The target was the molybdopterin synthase sulfur carrier subunit from Planctomycetota.

Target sequence: MALLQFHVRLFARARDLAQTDTVCVPVDRAASDGTVTIGELKAALAEQVPALAPLMRNLLFAVGTDYADDSAAVRPTDEIACFPPVSGG

Starting nanobody, numbered sequentially along the chain: QVQLQESGGGLVQAGGSLRLSCTYSGQSFIPLAVGWFRQAPGKERETVATIDLRGGSTQYADAVKGRFTISRDNAKDTVYLEMNSLKPEDTAVYYCASLYRRGGEWRPLNWGQGTQVTVSS

Predicted structure:
């Protein structure tokens, strides 16, 4: 059972806290179609980069050009971005 | 995914020194950490040393503390293992691997193919 490797680009404060702008996030519990949810990915990302854990519930994710909530499914080939919210919302 | 290649292995007399290199490559990312592992004949593969590529923090197996130094050159995408005061019991195939966190510990993710180090008495 191979680990799926997701690549998450980090922006703004998330990038600064992680001290890197890209993180490889391995997951060993994908759905049968090779996807995980953003919620599962958030938990796995926090394990890779503990500095993000206190902010994680406030971080936003995008898949391609679209914002994604925690229930959204993602594949390892997707372009995934992670960033803090912009004020004014 | 990330690919790793070791070099620098060889035959050396006890008390001697050797430097191993691990060059990693991959599409648009750098591993969080890299580790050196070794496997002697008839034994299980064991952790030798790890380095966090962001902050540079290191960990060493007790058997190599004071003799081996892991270091990084992020500009060259390379991690080194400087091995001094080598003993015959250091004889093994040495592997580098990219690392990920699981349960608060580093675990290997992607492996290199290994380089033989032989220390003669």
């Amino acid at each position: 059972m191979a680990l799926l490797q997701f690549h998450v680009r980090l922006f703004a404060r998330a990038r600064d806290l992680a001290q890197t702008d890209t993180v490889c996030v391995p997951v060993d519990r994908a759905a049968s179609d090779g996807t995980v949810t953003i919620g599962e990915l958030k938990a796995a990302l926090a394990e890779q980069v503990p500095a993000l854990a206190p902010l994680m519930r406030n971080l936003l994710f995008a898949v391609g050009t679209d914002y994604a909530d925690d229930s959204a499914a993602v594949r390892p080939t997707d372009e995934i971005a992670c960033f803090p919210p912009v004020s004014g919302g | 995914q990330v690919q790793l290649q070791e070099s620098g292995g060889g035959l050396v007399q006890a008390g001697g020194s050797l430097r191993l290199s691990c060059t990693y490559s991959g599409q648009s990312f750098i591993p969080l950490a890299v580790g050196w592992f070794r496997q002697a004949p008839g034994k299980e593969r064991e952790t030798v040393a790890t380095i966090d590529l962001r902050g540079g923090s290191t960990q060493y197996a007790d058997a190599v503390k004071g003799r081996f130094t892991i270091s990084r050159d992020n500009a060259k995408d390379t991690v080194y293992l400087e091995m001094n005061s080598l003993k015959p019991e250091d004889t093994a195939v040495y592997y580098c691997a990219s690392l990920y966190r699981r349960g608060g510990e580093w675990r290997p993710l992607n492996w290199g193919q290994g380089t033989q180090v032989t220390v003669s008495s």

Every structure and outcome here came from computational prediction, and none was measured in an assay.

## Variant 1: position 100

The binder with p.Tyr100His was predicted to be a comparable hit to the starting design, which was retained. In CDR3, Tyr100 had rested against target Leu3 and Pro26, whereas the smaller histidine ring reached only Pro26. Binder Leu109 also lost target Leu3, while binder Arg54 gained contact with target Gln19, possibly offsetting the losses.

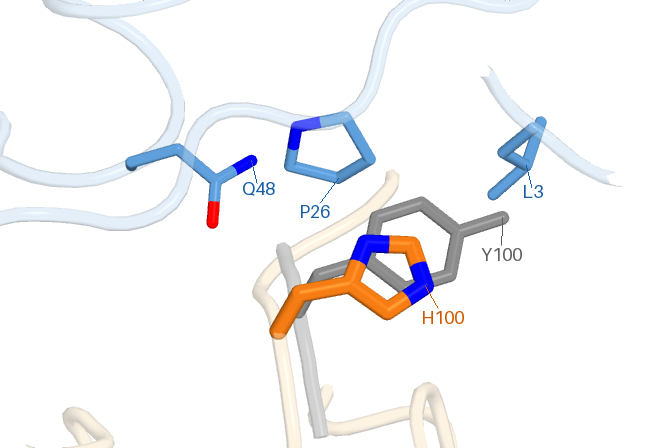
The p.Tyr100His swap, with the old side chain in gray, the new one in orange, and target Leu3, Pro26 and Gln48 in blue. Only one of the repeated predictions is pictured each time, with dashes for its possible hydrogen bonds; the text follows the consensus of the predictions, so the two can differ.

## Variant 2: positions 28 and 54

Next came p.Ser28Ala + p.Arg54Tyr. The pair hurt predicted binding badly. Ser28 in CDR1 had only grazed target Thr22, but Arg54 in CDR2 had hydrogen-bonded to the backbone of target Ala18. The variant could not be placed reliably on the target. Losing arginine's long, flexible donor seemed the likelier cause, although neither swap was tested alone.

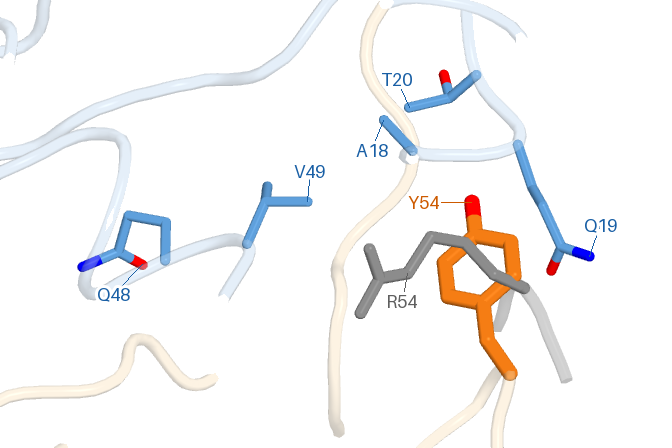
The p.Arg54Tyr swap with target Ala18, Gln19 and Thr20.

## Variant 3: positions 32 and 109

Judged against the best design so far, p.Leu32Met + p.Leu109Ser conferred greatly diminished binding in the prediction. Leu32 in CDR1 had lain against target Gln48, and Leu109 in CDR3 against target Leu3, Gln5 and Pro26. No dependable complex emerged. A small, polar serine would probably cover that largely nonpolar patch poorly, but the methionine may also have contributed.

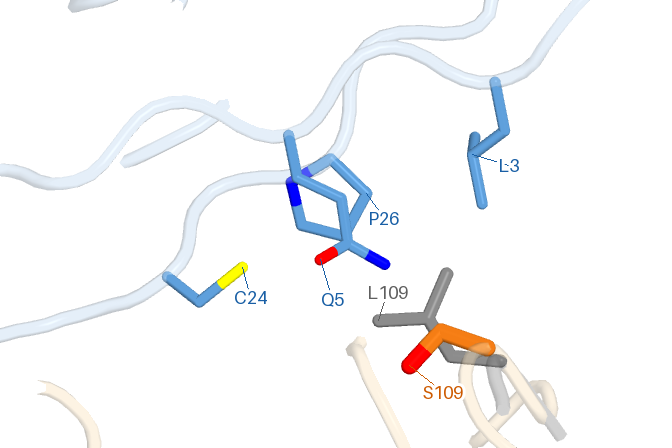
The p.Leu109Ser swap with target Leu3, Gln5, Cys24 and Pro26.

## Variant 4: position 32

The swap p.Leu32Tyr was expected to weaken the complex severely. Binder Leu32 had packed against target Gln48, and with tyrosine there the binding arrangement became uncertain. The longer, rigid ring and its hydroxyl may not have fitted a space suited to a compact aliphatic side chain.

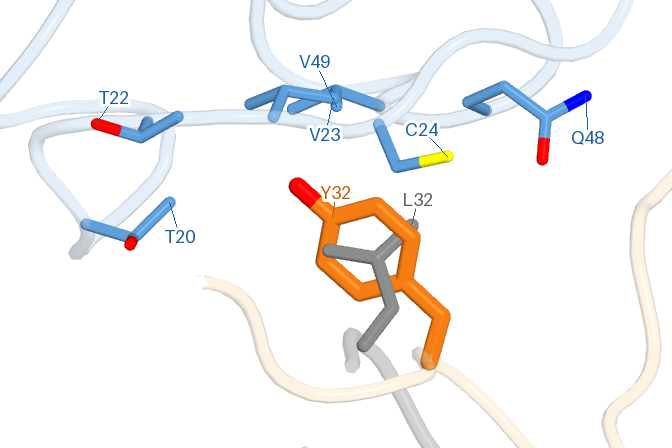
The p.Leu32Tyr swap with target Thr20, Thr22, Val23, Cys24, Gln48 and Val49.

## Variant 5: position 102

Once p.Arg102Gly was introduced, the binder was predicted to hold the target more loosely. Arg102 in CDR3 had formed salt bridges with target Asp28 and Glu47. Glycine hardly reached Glu47, and binder Leu109 lost contact with target Leu3. Removing the positive charge from beside two acidic residues plausibly explained the decline.

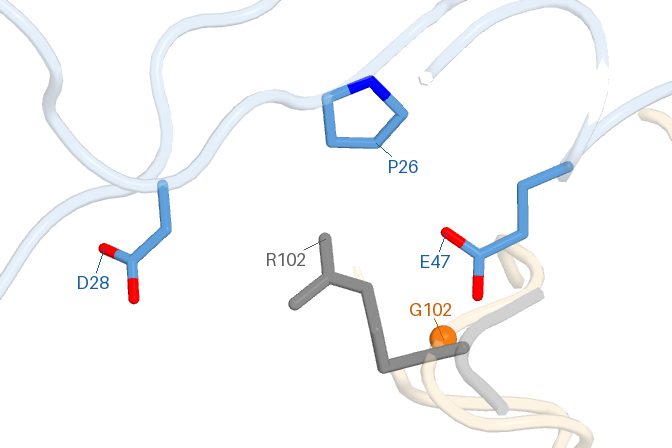
The p.Arg102Gly swap with target Pro26, Asp28 and Glu47.

## Variant 6: position 100

The binder with p.Tyr100Leu was modelled as a far weaker hit than the best design so far. The CDR3 tyrosine had covered target Leu3 and Pro26, while the leucine variant gave no trustworthy placement. Since histidine had been tolerated, a flat ring appeared to matter more here than hydrophobicity alone.

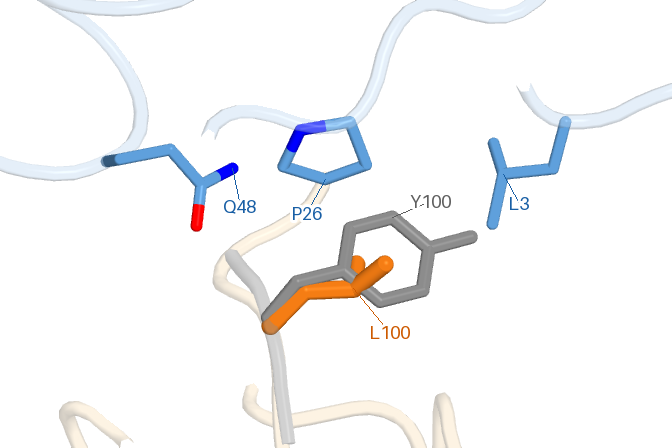
The p.Tyr100Leu swap with target Leu3, Pro26 and Gln48.

## Variant 7: position 29

Next came p.Phe29Tyr. It helped predicted binding and was carried forward. The CDR1 ring still lay against target His7, Thr22 and Cys24, and now also hydrogen-bonded to His7. Adding a hydroxyl while preserving the packing probably accounted for the gain, even though binder Asn110 lost its hydrogen bond to target Gln5.

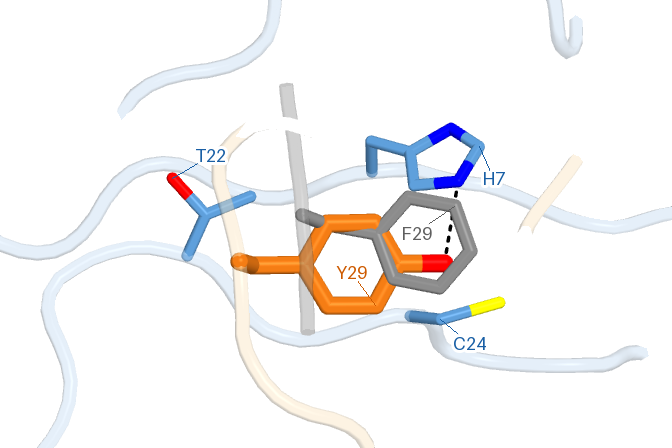
The p.Phe29Tyr swap with target His7, Thr22 and Cys24.

## Variant 8: position 55

Judged against the best design so far, p.Gly55Phe conferred improved computed binding, and it was kept alongside Tyr29. The CDR2 glycine had made no consistent contact, whereas phenylalanine settled against target Gln19. An aromatic face can lie along a glutamine side chain, so the swap likely helped by extending the interface.

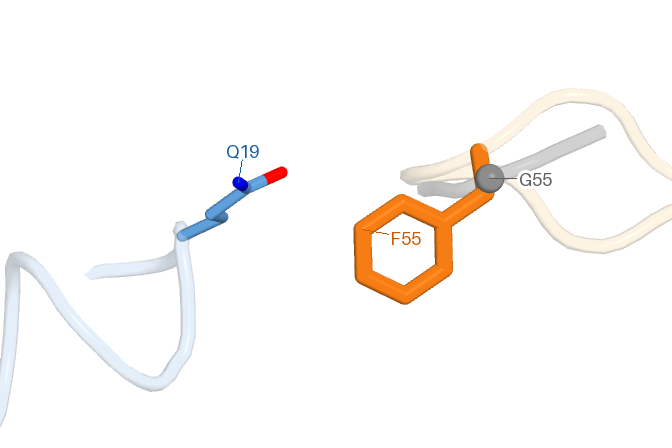
The p.Gly55Phe swap with target Gln19.

## Variant 9: position 29

The swap p.Tyr29Lys was expected to leave the strength of the complex about unchanged, and binder Tyr29 stayed. Lysine still packed against target His7 but gave up the hydrogen bond to it, along with the contacts to target Thr22 and Cys24. The contacts did not explain why those losses cost so little.

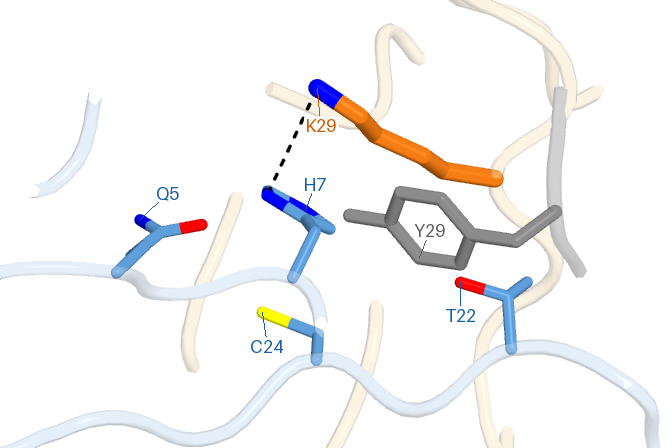
The p.Tyr29Lys swap with target Gln5, His7, Thr22 and Cys24.

## Variant 10: position 109

Once p.Leu109Tyr was introduced, the binder was predicted to bind far more loosely. The CDR3 leucine had touched target Leu3, Gln5 and Pro26. Tyrosine kept the latter two but exchanged Leu3 for target Cys24, suggesting that a broad ring sat less well on this patch than a branched side chain.

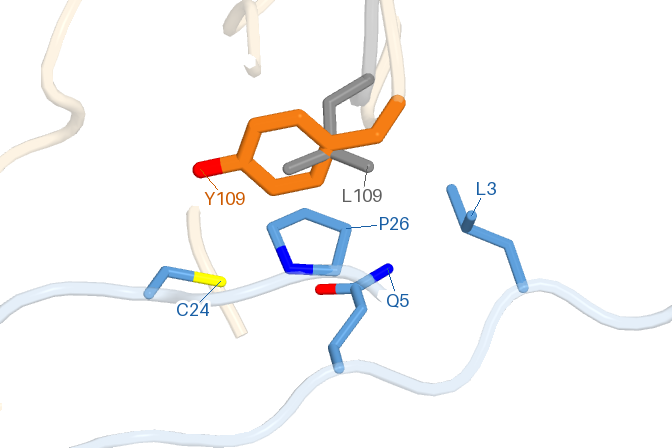
The p.Leu109Tyr swap with target Leu3, Gln5, Cys24 and Pro26.

## Variant 11: position 109

The binder with p.Leu109Phe was computed to be a much weaker hit than the best design so far. Like tyrosine, phenylalanine met target Gln5, Cys24 and Pro26 and missed Leu3. Binder Arg54 also lost its packing against target Gln19. The similar results with and without a hydroxyl pointed to the ring's size or shape as the problem.

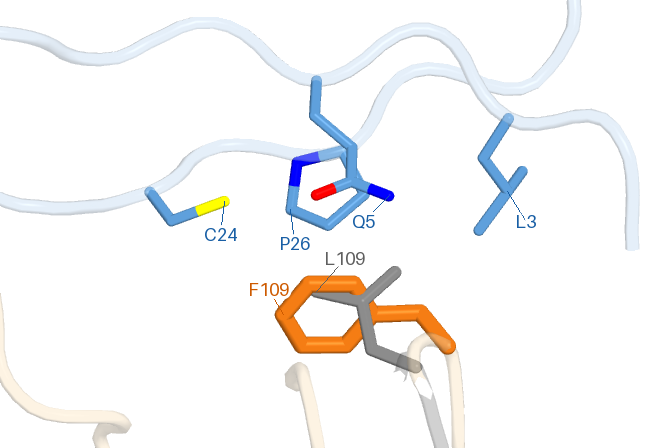
The p.Leu109Phe swap with target Leu3, Gln5, Cys24 and Pro26.

## Variant 12: positions 101 and 102

Next came p.Arg101Pro + p.Arg102Tyr. Together they sharply reduced predicted binding. In CDR3, Arg101 had packed against target Gln48 and made a backbone hydrogen bond with it, while Arg102 had formed a salt bridge with target Asp28. The variant's position on the target was unresolved. Proline restricts the backbone and lacks an amide hydrogen, and tyrosine carries no positive charge, so either could have been responsible.

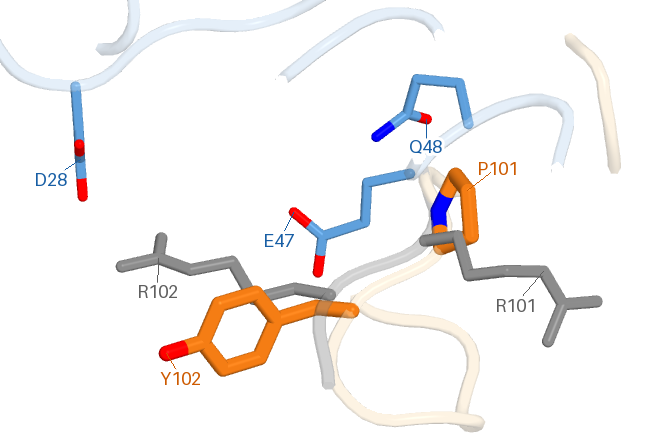
The p.Arg101Pro + p.Arg102Tyr variant laid onto the earlier design's pose, with target Asp28, Glu47 and Gln48.

## Variant 13: position 32

Judged against the best design so far, now carrying Tyr29 and Phe55, p.Leu32Tyr conferred greatly diminished predicted binding. The CDR1 leucine had still rested on target Gln48, and tyrosine again yielded no reliable complex. The repeat on a second background supported the idea of limited room here.

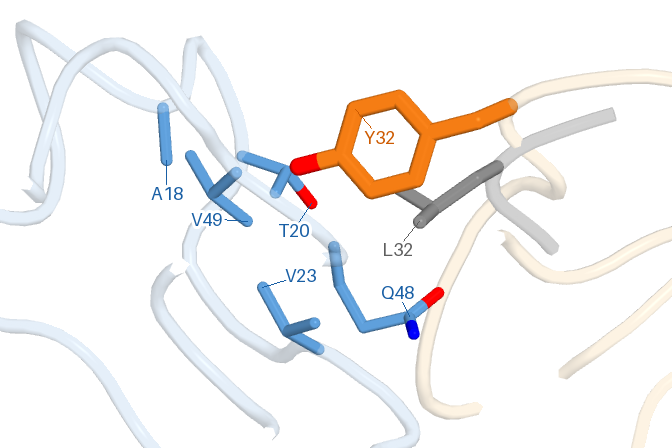
The p.Leu32Tyr swap with target Ala18, Thr20, Val23, Gln48 and Val49.

## Variant 14: positions 103 and 110

The CDR3 pair p.Gly103Phe + p.Asn110Gln was expected to leave binding much as it was, and was not kept. Phe103 preserved glycine's backbone hydrogen bond to target Glu47 without adding packing. The longer Gln110 hydrogen-bonded to target Gln5, which Asn110 had only brushed, but binder Tyr29 lost its bond to target His7. Gain and loss may have cancelled.

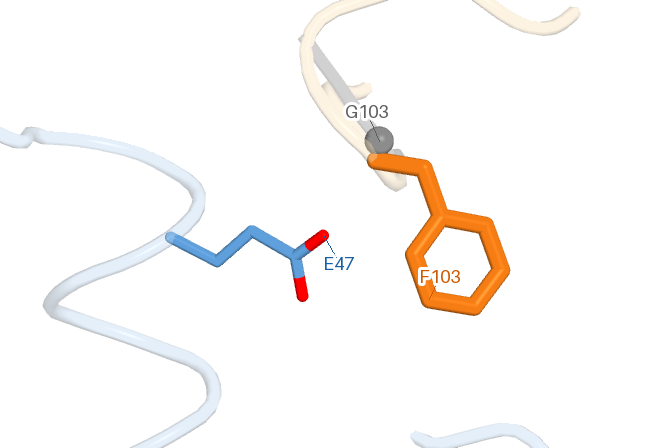
The p.Gly103Phe swap with target Glu47.

## Variant 15: positions 29 and 54

Once p.Tyr29Phe + p.Arg54Gly was introduced, the modelled binder held the target far more loosely. Binder Phe29 kept only its packing against target His7. Binder Gly54 lost arginine's bond to the target Ala18 backbone and scarcely reached target Gln19. New contacts from binder Leu32 to target Val23, and from binder Arg101 to target Glu47 and Pro50, apparently could not compensate for loosening CDR1 and CDR2 together.

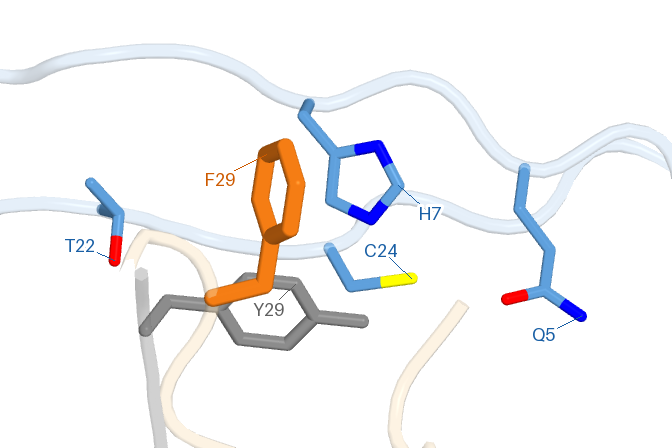
The p.Tyr29Phe swap with target Gln5, His7, Thr22 and Cys24.

## Variant 16: positions 54 and 55

The binder with p.Arg54Gly + p.Phe55Ser was predicted to be a weaker hit than the best design so far. Both large CDR2 side chains had pressed against target Gln19, which their small replacements only skimmed, and the bond to target Ala18 disappeared. Binder Arg101 gained contact with target Glu47, but the combined CDR2 losses seemed to outweigh it.

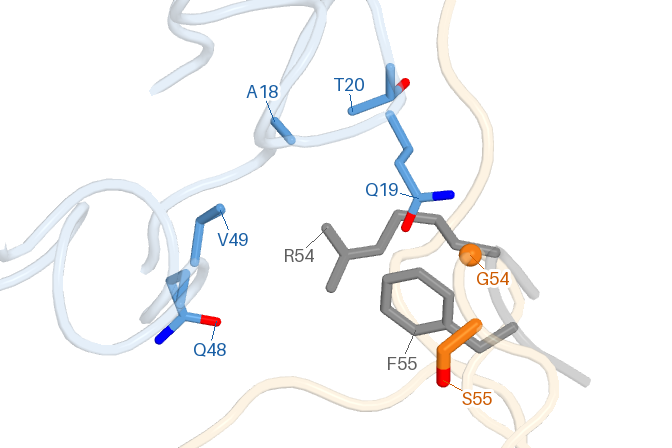
The p.Arg54Gly + p.Phe55Ser swaps with target Ala18, Gln19 and Thr20.

## Variant 17: positions 28 and 101

Next came p.Ser28Thr + p.Arg101Leu. The pair helped predicted binding, and both swaps were kept. Neither serine nor threonine at CDR1 position 28 made a lasting contact. In CDR3, Leu101 retained arginine's backbone hydrogen bond and packing with target Gln48, suggesting that charge was unnecessary there. The unchanged contacts did not explain the gain, and neither swap could be credited alone.

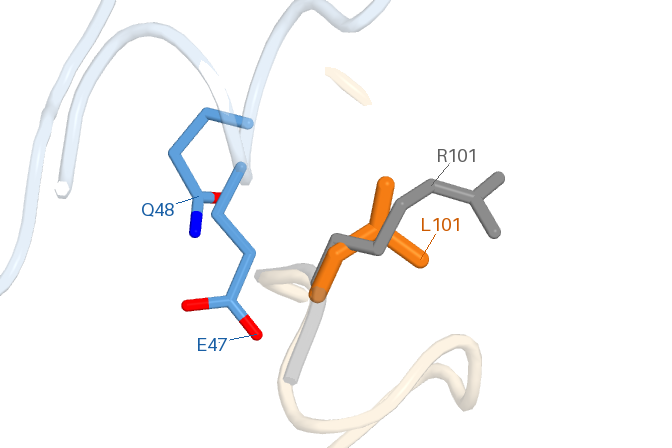
The p.Arg101Leu swap with target Glu47 and Gln48.

## The resulting design

The best design overall carried p.Ser28Thr + p.Phe29Tyr + p.Gly55Phe + p.Arg101Leu. It was predicted to bind far better than the starting nanobody, with a confidently modelled interface.

Final sequence: QVQLQESGGGLVQAGGSLRLSCTYSGQTYIPLAVGWFRQAPGKERETVATIDLRFGSTQYADAVKGRFTISRDNAKDTVYLEMNSLKPEDTAVYYCASLYLRGGEWRPLNWGQGTQVTVSS

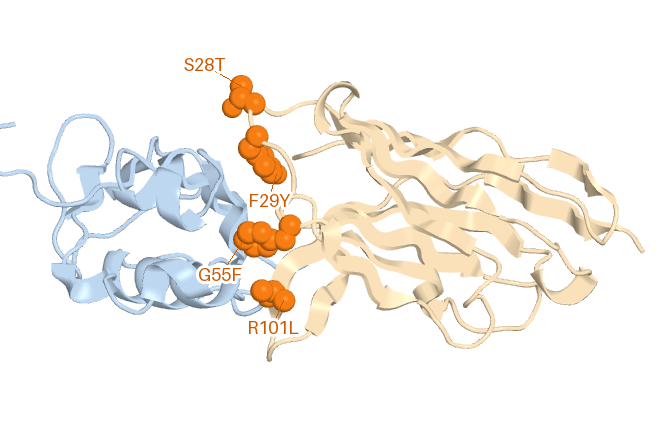
The whole final complex, with the target in pale blue, the binder in pale orange and the side chains that differ from the start as orange spheres.

## What the predictions favored

In CDR3, the predictions favored a ring at binder position 100, tyrosine or histidine, against target Pro26, and leucine at 109 against target Gln5 and Pro26. Arginine suited binder position 102, near target Asp28 and Glu47, though only the Glu47 salt bridge remained in the final model. Binder positions 101 and 103 made backbone hydrogen bonds to target Gln48 and Glu47 respectively, and each did so with more than one side chain.

In CDR1, the predictions favored leucine at 32 against target Gln48 and tyrosine at 29 against target His7, although lysine at 29 did about as well. In CDR2, they favored arginine at 54, reaching the target Ala18 backbone, and phenylalanine at 55, covering target Gln19. The case for binder Arg54 rested only on paired swaps.

The clearest binder changes to avoid were tyrosine at 32, leucine at 100, aromatic rings at 109 and glycine at 102. Shrinking 54 and 55 together was also disfavored, while proline at 101 and serine at 109 remained suspect on the evidence of paired swaps alone.